# Designing a helical minibinder against a speckle-type POZ protein

The target is the speckle-type POZ protein B-like from Rhagoletis, possibly a single domain of it: MAKVLLTAADKYAPEKLKVKCQQAMCSNLSVENALETLVLADLHSAHQLKAQAIDFINSHATDVLATSRWQSMITTHSHLFEEVLRKIATSQIPSTGLASKREIN

The starting binder is a minibinder of 89 residues: MDELIKEAKKRAKKLEKVILKNPKGGRFGKITKIIFKAFEKVIEEVEKEKKEEEGKKGSKEEKEELIRKIKNLIRPLKLTAELLEALNQ

The site is a mostly helical stretch of the target, from N58 to I93. Its nonpolar residues include L65, I74, F81, L85 and I88, with polar ones such as N58, Q71, T75 and E82 around them. The binder lays its second and third helices across this surface. All structures and binding effects described here are computed, and experiments would be needed to confirm them.

Each variant is compared with the parent, meaning the best design so far. Replacements are always in the binder.

## The nonpolar face of helix 2

The first variant changes F to Y at position 28, where the phenyl ring rests against the target's L85, I88, A89 and Q92. It ranks level with the parent and is set aside. Y28 keeps only Q92, while the binder's R27 loses a hydrogen bond to the target's N58 and its I35 leaves W70 and F81. These losses do not explain the unchanged rank.

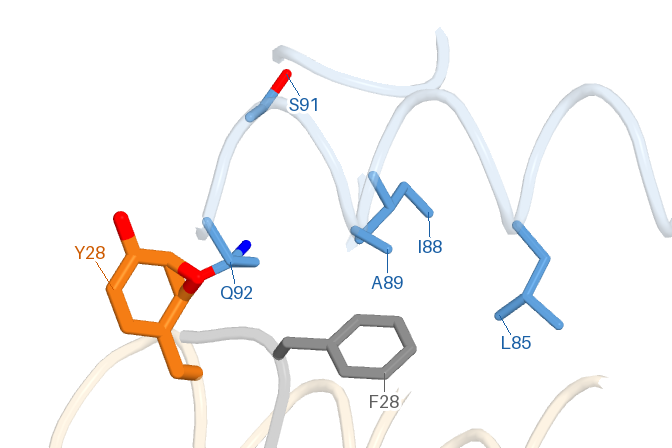
F to Y at position 28 near the target's L85, I88, A89, S91 and Q92, with the old side chain gray, the new one orange and target residues blue. In every panel, a dashed line is a polar contact in that particular model; only those that persist from model to model count as bonds in the text.

Further along the helix, F39 touches the target's I74 and F81. Changing F to L at position 39 makes no appreciable predicted difference, so the parent stays. Leucine holds I74 and gives up F81, which suggests that an aromatic ring is not essential here.

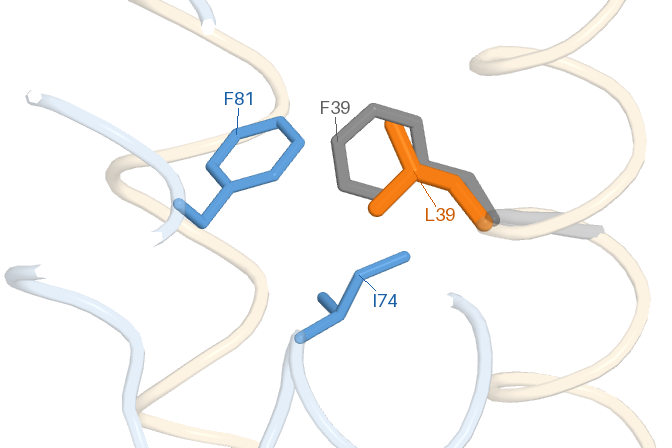
F to L at position 39, beside the target's I74 and F81.

The next replacement is A to Q at position 38, where alanine only grazes the target's W70, Q71 and I74. The variant ranks higher and becomes the parent. Q38 forms hydrogen bonds to W70 and to the backbone of the target's L65. Its long side chain and amide probably reach polar partners that a methyl group cannot satisfy, outweighing some packing lost by the binder's I34 and I35.

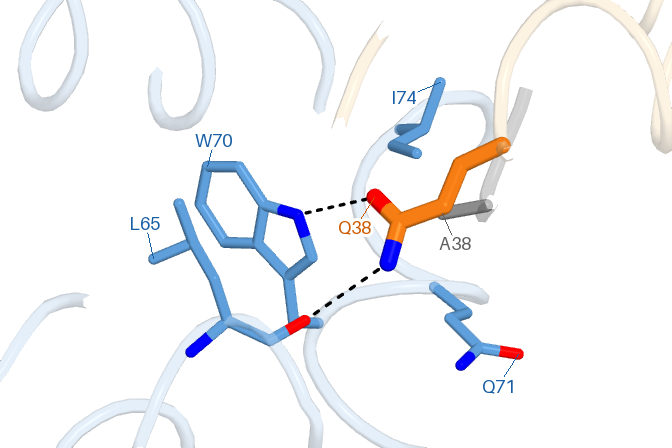
A to Q at position 38, with the target's L65, W70, Q71 and I74.

## The start of helix 2 and an arginine on helix 3

One variant combines R to L at position 27 with R to V at position 75. In the parent, R27 hydrogen-bonds to the side chain and backbone of the target's N58. R75 forms a salt bridge with the target's E82, but also lies near its like-charged R86. The pair gives a predicted loss and is dropped. L27 merely brushes the target's T62 and Q92, and V75 touches E82 without a charge to offer it. Either lost polar interaction could be responsible.

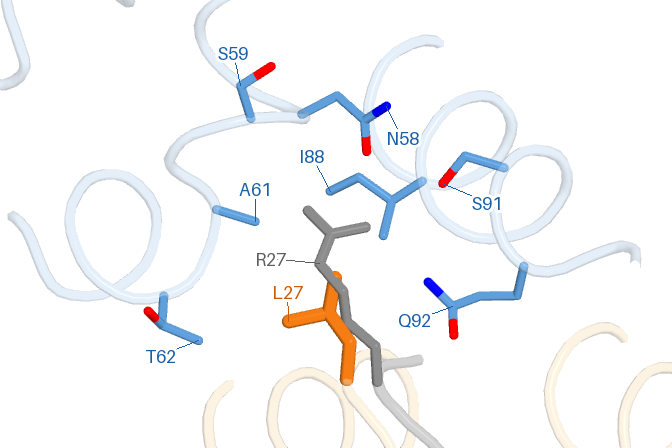
R to L at position 27, near the target's N58, A61, T62, I88 and Q92.

F28 lies against the target's L85, I88 and A89 in this parent. With F to M at position 28, the ranking hardly moves, and the parent is retained. Methionine contacts the target's I88 and Q92. The binder's K30 and T80 gain contacts with T62 and L85 respectively, while its I35 loses F81, so the changes may roughly cancel.

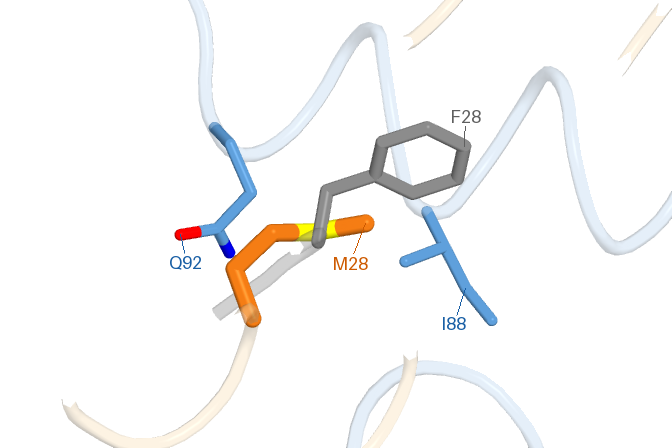
F to M at position 28 beside the target's I88 and Q92, with the old binder overlaid on the new pose.

The same F to M at position 28 is then paired with I to A at position 31, whose isoleucine sits against the target's L65 and I88. This variant ranks far lower and is discarded. The prediction no longer places the binder on the target with any certainty. Since methionine alone is tolerated, the likely cause is the nonpolar bulk removed at position 31, though that replacement is not tested separately.

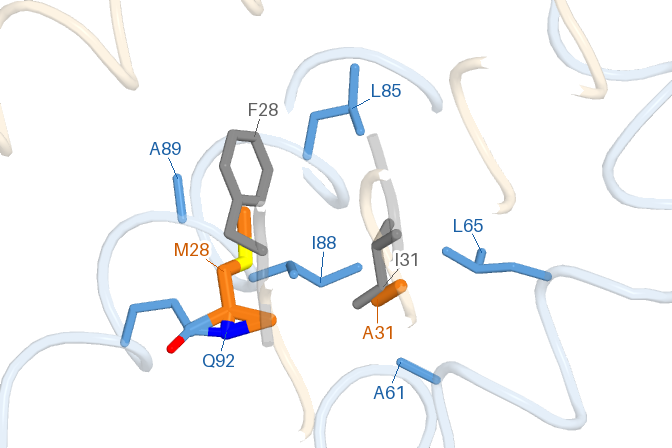
F to M at position 28 and I to A at position 31, with the target's A61, L65, L85, I88, A89 and Q92.

R to L at position 27 is next made alone, replacing the arginine that bonds to the target's N58. The predicted loss is large, and the parent stands. The binder shifts, with L27 settling against the target's A61, L65 and I88, and the binder's Q38 loses its hydrogen bonds to L65 and W70. The arginine's polar contacts may therefore help hold the whole helix in register. Why this replacement fares worse alone than it does alongside V75 is unclear.

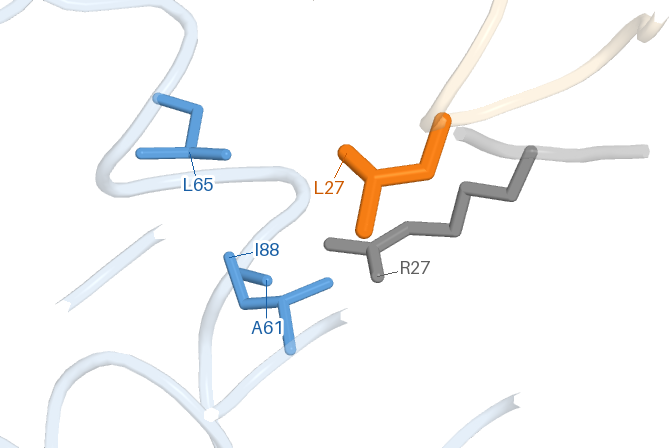
R to L at position 27 near the target's A61, L65 and I88, with the old binder overlaid on the new pose.

## The surface around the target's I74 and T75

The following variant makes V to I at position 42 and Q to N at position 89. V42 touches the target's T75, while the binder's terminal Q89 has no lasting contact. The variant is predicted to bind more tightly, and both replacements pass into the parent. I42 reaches the target's I74 as well as T75, and the binder's T80 gains L85. N89 still has no stable partner. The extra carbon at position 42 is a plausible explanation, but the pair does not separate the two effects.

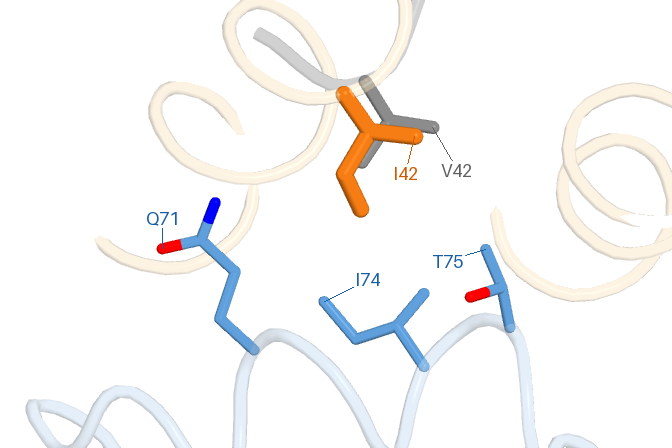
V to I at position 42, with the target's Q71, I74 and T75.

I to F at position 42 is combined with L to I at position 79. The parent's I42 covers the target's I74 and T75, and its L79 meets E82, L85 and R86. This combination ranks lower and is not kept. F42 retains only T75 and I79 only E82, while the binder's Q38, F39 and K69 also lose contacts. Both new side chains are nonpolar, so shape is the probable problem, at either position or both.

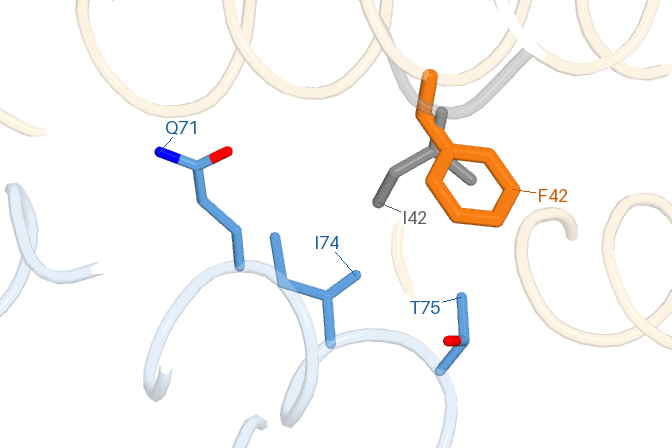
I to F at position 42, with the target's Q71, I74 and T75.

On helix 3, N72 touches the target's T75 and hydrogen-bonds to its backbone. N to R at position 72 leaves the ranking essentially unchanged and is not adopted. R72 still lies against T75 but lacks the hydrogen bond, suggesting that this bond contributes little on its own.

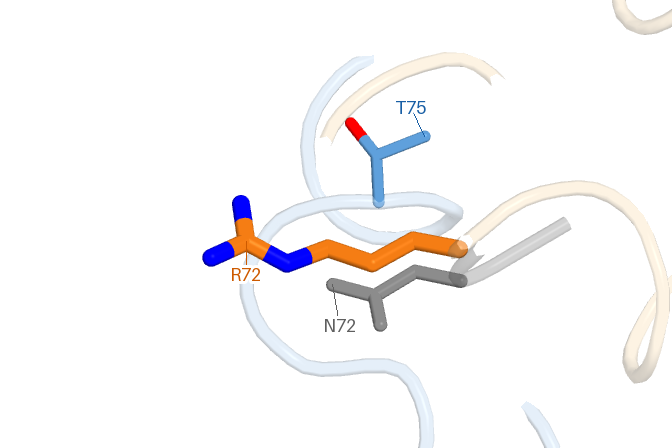
N to R at position 72, beside the target's T75.

I to Q at position 42 puts an amide where isoleucine contacts the target's I74 and T75. The result is a predicted loss, so isoleucine remains. Q42 makes a hydrogen bond to the backbone of the target's Q71 but gives up the nonpolar contacts, and the binder's Q38 also leaves I74. The new bond apparently cannot make up for the lost packing.

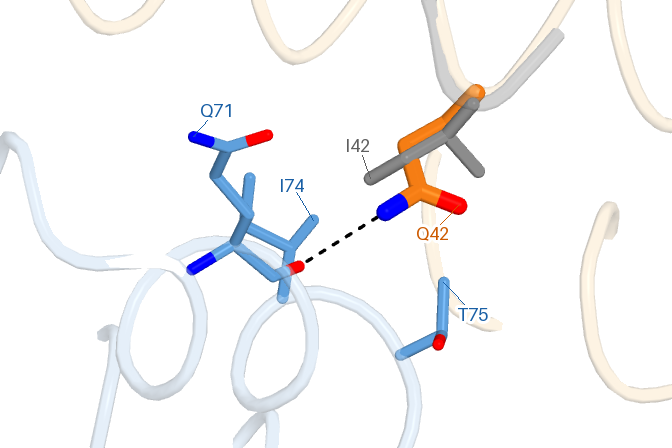
I to Q at position 42, with the target's Q71, I74 and T75.

## Facing the target's 81 to 92 stretch

F to M at position 28 is tried again, now in the parent carrying I42 and N89. Here F28 contacts the target's L85, I88 and A89, and its backbone bonds to Q92. The variant ranks higher and takes over as parent. M28 again touches I88 and Q92. Elsewhere the binder's K30, I34 and L73 gain the target's T62, A66 and T75 respectively, while its L79 loses R86. Flexible methionine may let the helices settle more closely. The contrast with its earlier neutral result shows that a replacement's predicted effect can depend on the rest of the sequence.

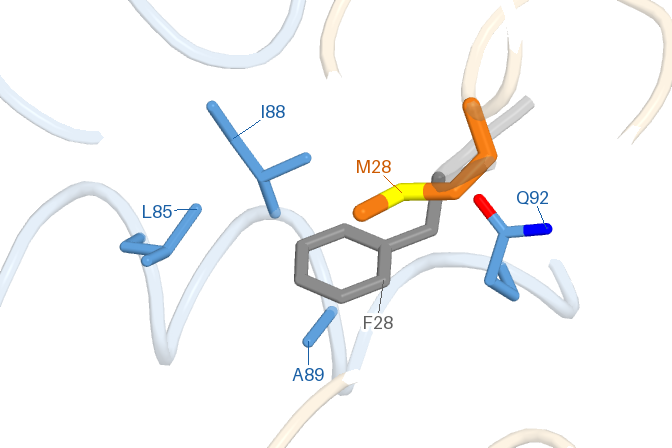
F to M at position 28, with the target's L85, I88, A89 and Q92.

P76, within helix 3, rests on the target's I74 and F81. P to A at position 76 brings a predicted gain and is carried forward. A76 keeps F81. New hydrogen bonds join the binder's E45 to the target's Q71 and its R75 to S78, although its I35 and F39 lose F81. Proline lacks the backbone NH that a helix normally uses, so alanine may allow a more regular helix with better-placed neighbors.

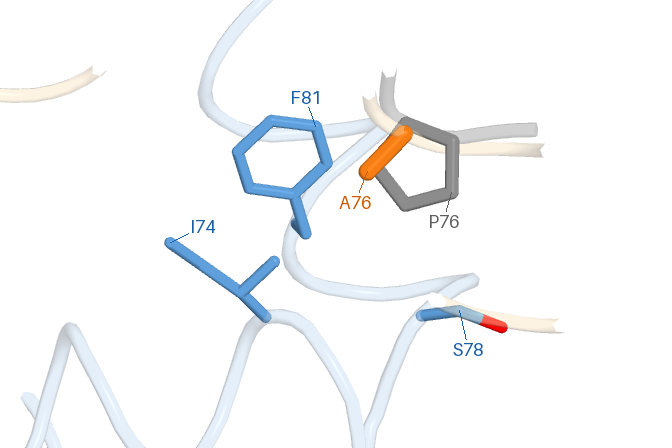
P to A at position 76, with the target's I74, S78 and F81.

## The rim of the interface and beyond

The binder's R27 now touches the target's I93 as well as bonding to N58. With R to H at position 27, the variant is predicted to bind more weakly and is dropped. H27 only skims the target's N58, A61, T62 and Q92. Histidine can form hydrogen bonds but is probably too short to make arginine's. Like the leucine result, this points to a need for a long polar side chain.

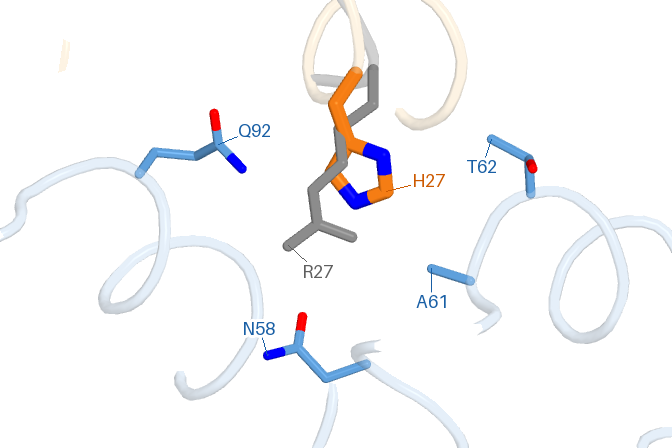
R to H at position 27 near the target's N58, A61, T62 and Q92, with the old binder overlaid on the new pose.

T to S at position 80 removes a methyl group from a residue touching the target's L85. The variant ties with the parent, which is kept. S80 has only marginal contact with the target's F81 and L85, so threonine's packing here seems to matter little.

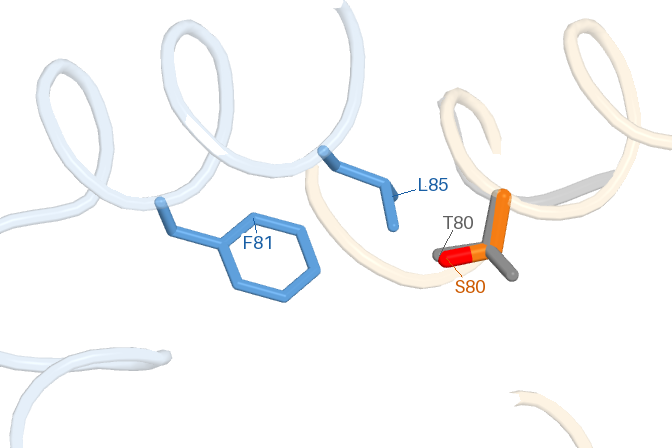
T to S at position 80, near the target's F81 and L85.

K to A at position 21 alters a helix 1 residue that has no persistent contact with the target. There is no clear predicted gain or loss, and lysine stays. Alanine makes no lasting contact either, as expected away from the interface.

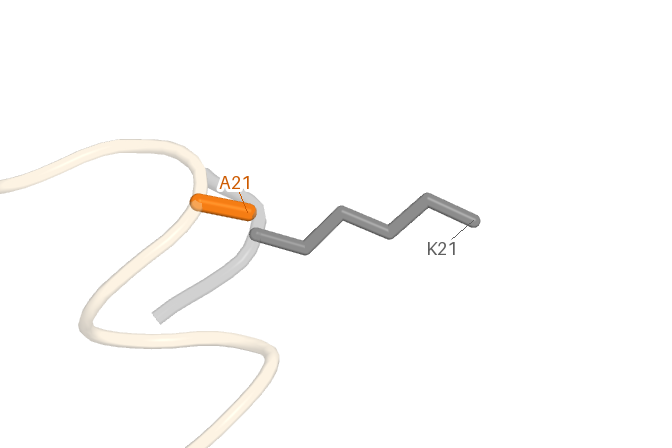
K to A at position 21, with no target residue close enough to be drawn.

## Side-chain size along helix 2

In the current parent, I42 spans the target's Q71, I74 and T75. I to S at position 42 ranks lower and is set aside. Serine scarcely reaches Q71 and I74, and the binder's L79 loses the target's F81. Together with the glutamine result, this suggests that the position needs nonpolar bulk, which neither a short nor a long polar side chain supplies.

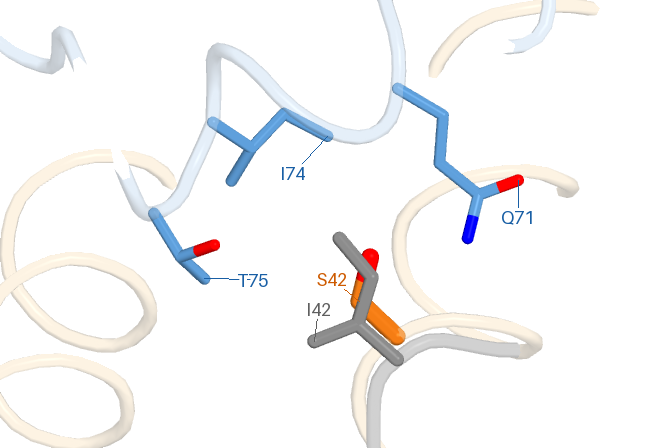
I to S at position 42, with the target's Q71, I74 and T75.

I to V at position 31 shortens a side chain that now contacts the target's A61. The two designs rank about equally, and the parent is unchanged. V31 touches the target's L65 instead, and the binder's M28 gains A89 while its R75 loses the bond to S78. Valine keeps a branched nonpolar shape, which may be why it is tolerated where the alanine-containing variant fares so poorly.

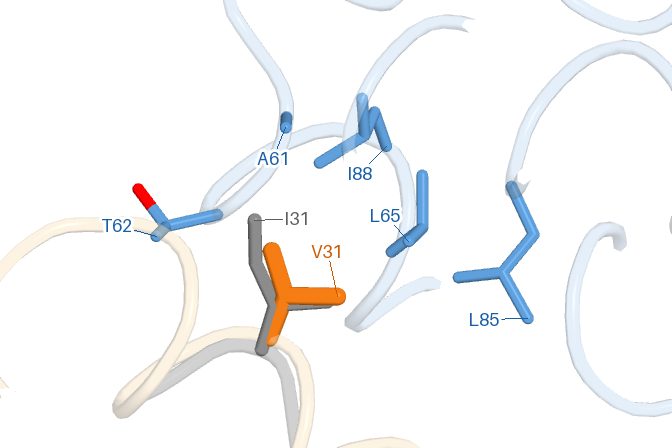
I to V at position 31, with the target's A61, T62, L65, L85 and I88.

## What the target asks of a binder

The best design overall is the variant that introduces A76: MDELIKEAKKRAKKLEKVILKNPKGGRMGKITKIIFKQFEKIIEEVEKEKKEEEGKKGSKEEKEELIRKIKNLIRALKLTAELLEALNN

It differs from the start by M28, Q38, I42, A76 and N89. It ranks far higher than the starting binder, and its interface is predicted with confidence.

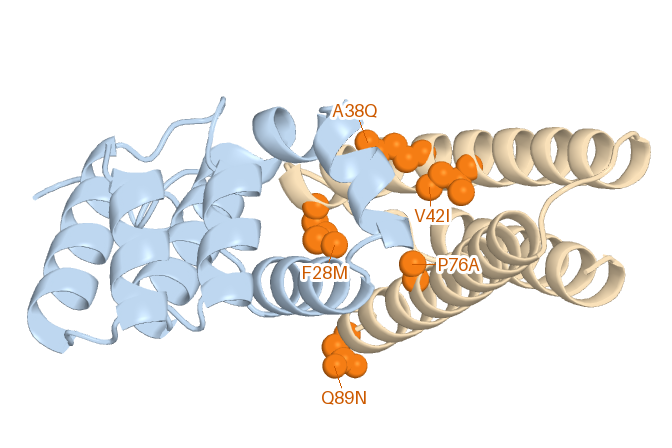
The final complex, with the target pale blue, the binder pale orange and the side chains that differ from the start as orange spheres.

The predictions favor a nonpolar binding face held in place by specific hydrogen bonds. On the binder's helix 2, they favor arginine at position 27 to reach the target's N58, and glutamine at position 38 to bond with W70 and the L65 backbone. Position 31 does well with isoleucine or valine, and position 42 with isoleucine against the target's I74 and T75. Methionine at position 28 helps in one background, though it is not among the steady contacts of the final model.

On helix 3, alanine is preferred to proline at position 76, facing the target's F81. The binder's L79 and L83 cover the surface around the target's L85, although neither is tested alone. Positions 21, 39, 72 and 80 tolerate the replacements tried.

The predictions argue against leucine or histidine at position 27 and against polar side chains at position 42. They also advise caution with alanine at position 31, and with the pairing of F42 and I79. A new hydrogen bond appears most useful where it fills unused space, as at position 38, and unhelpful where it displaces good nonpolar packing, as at position 42.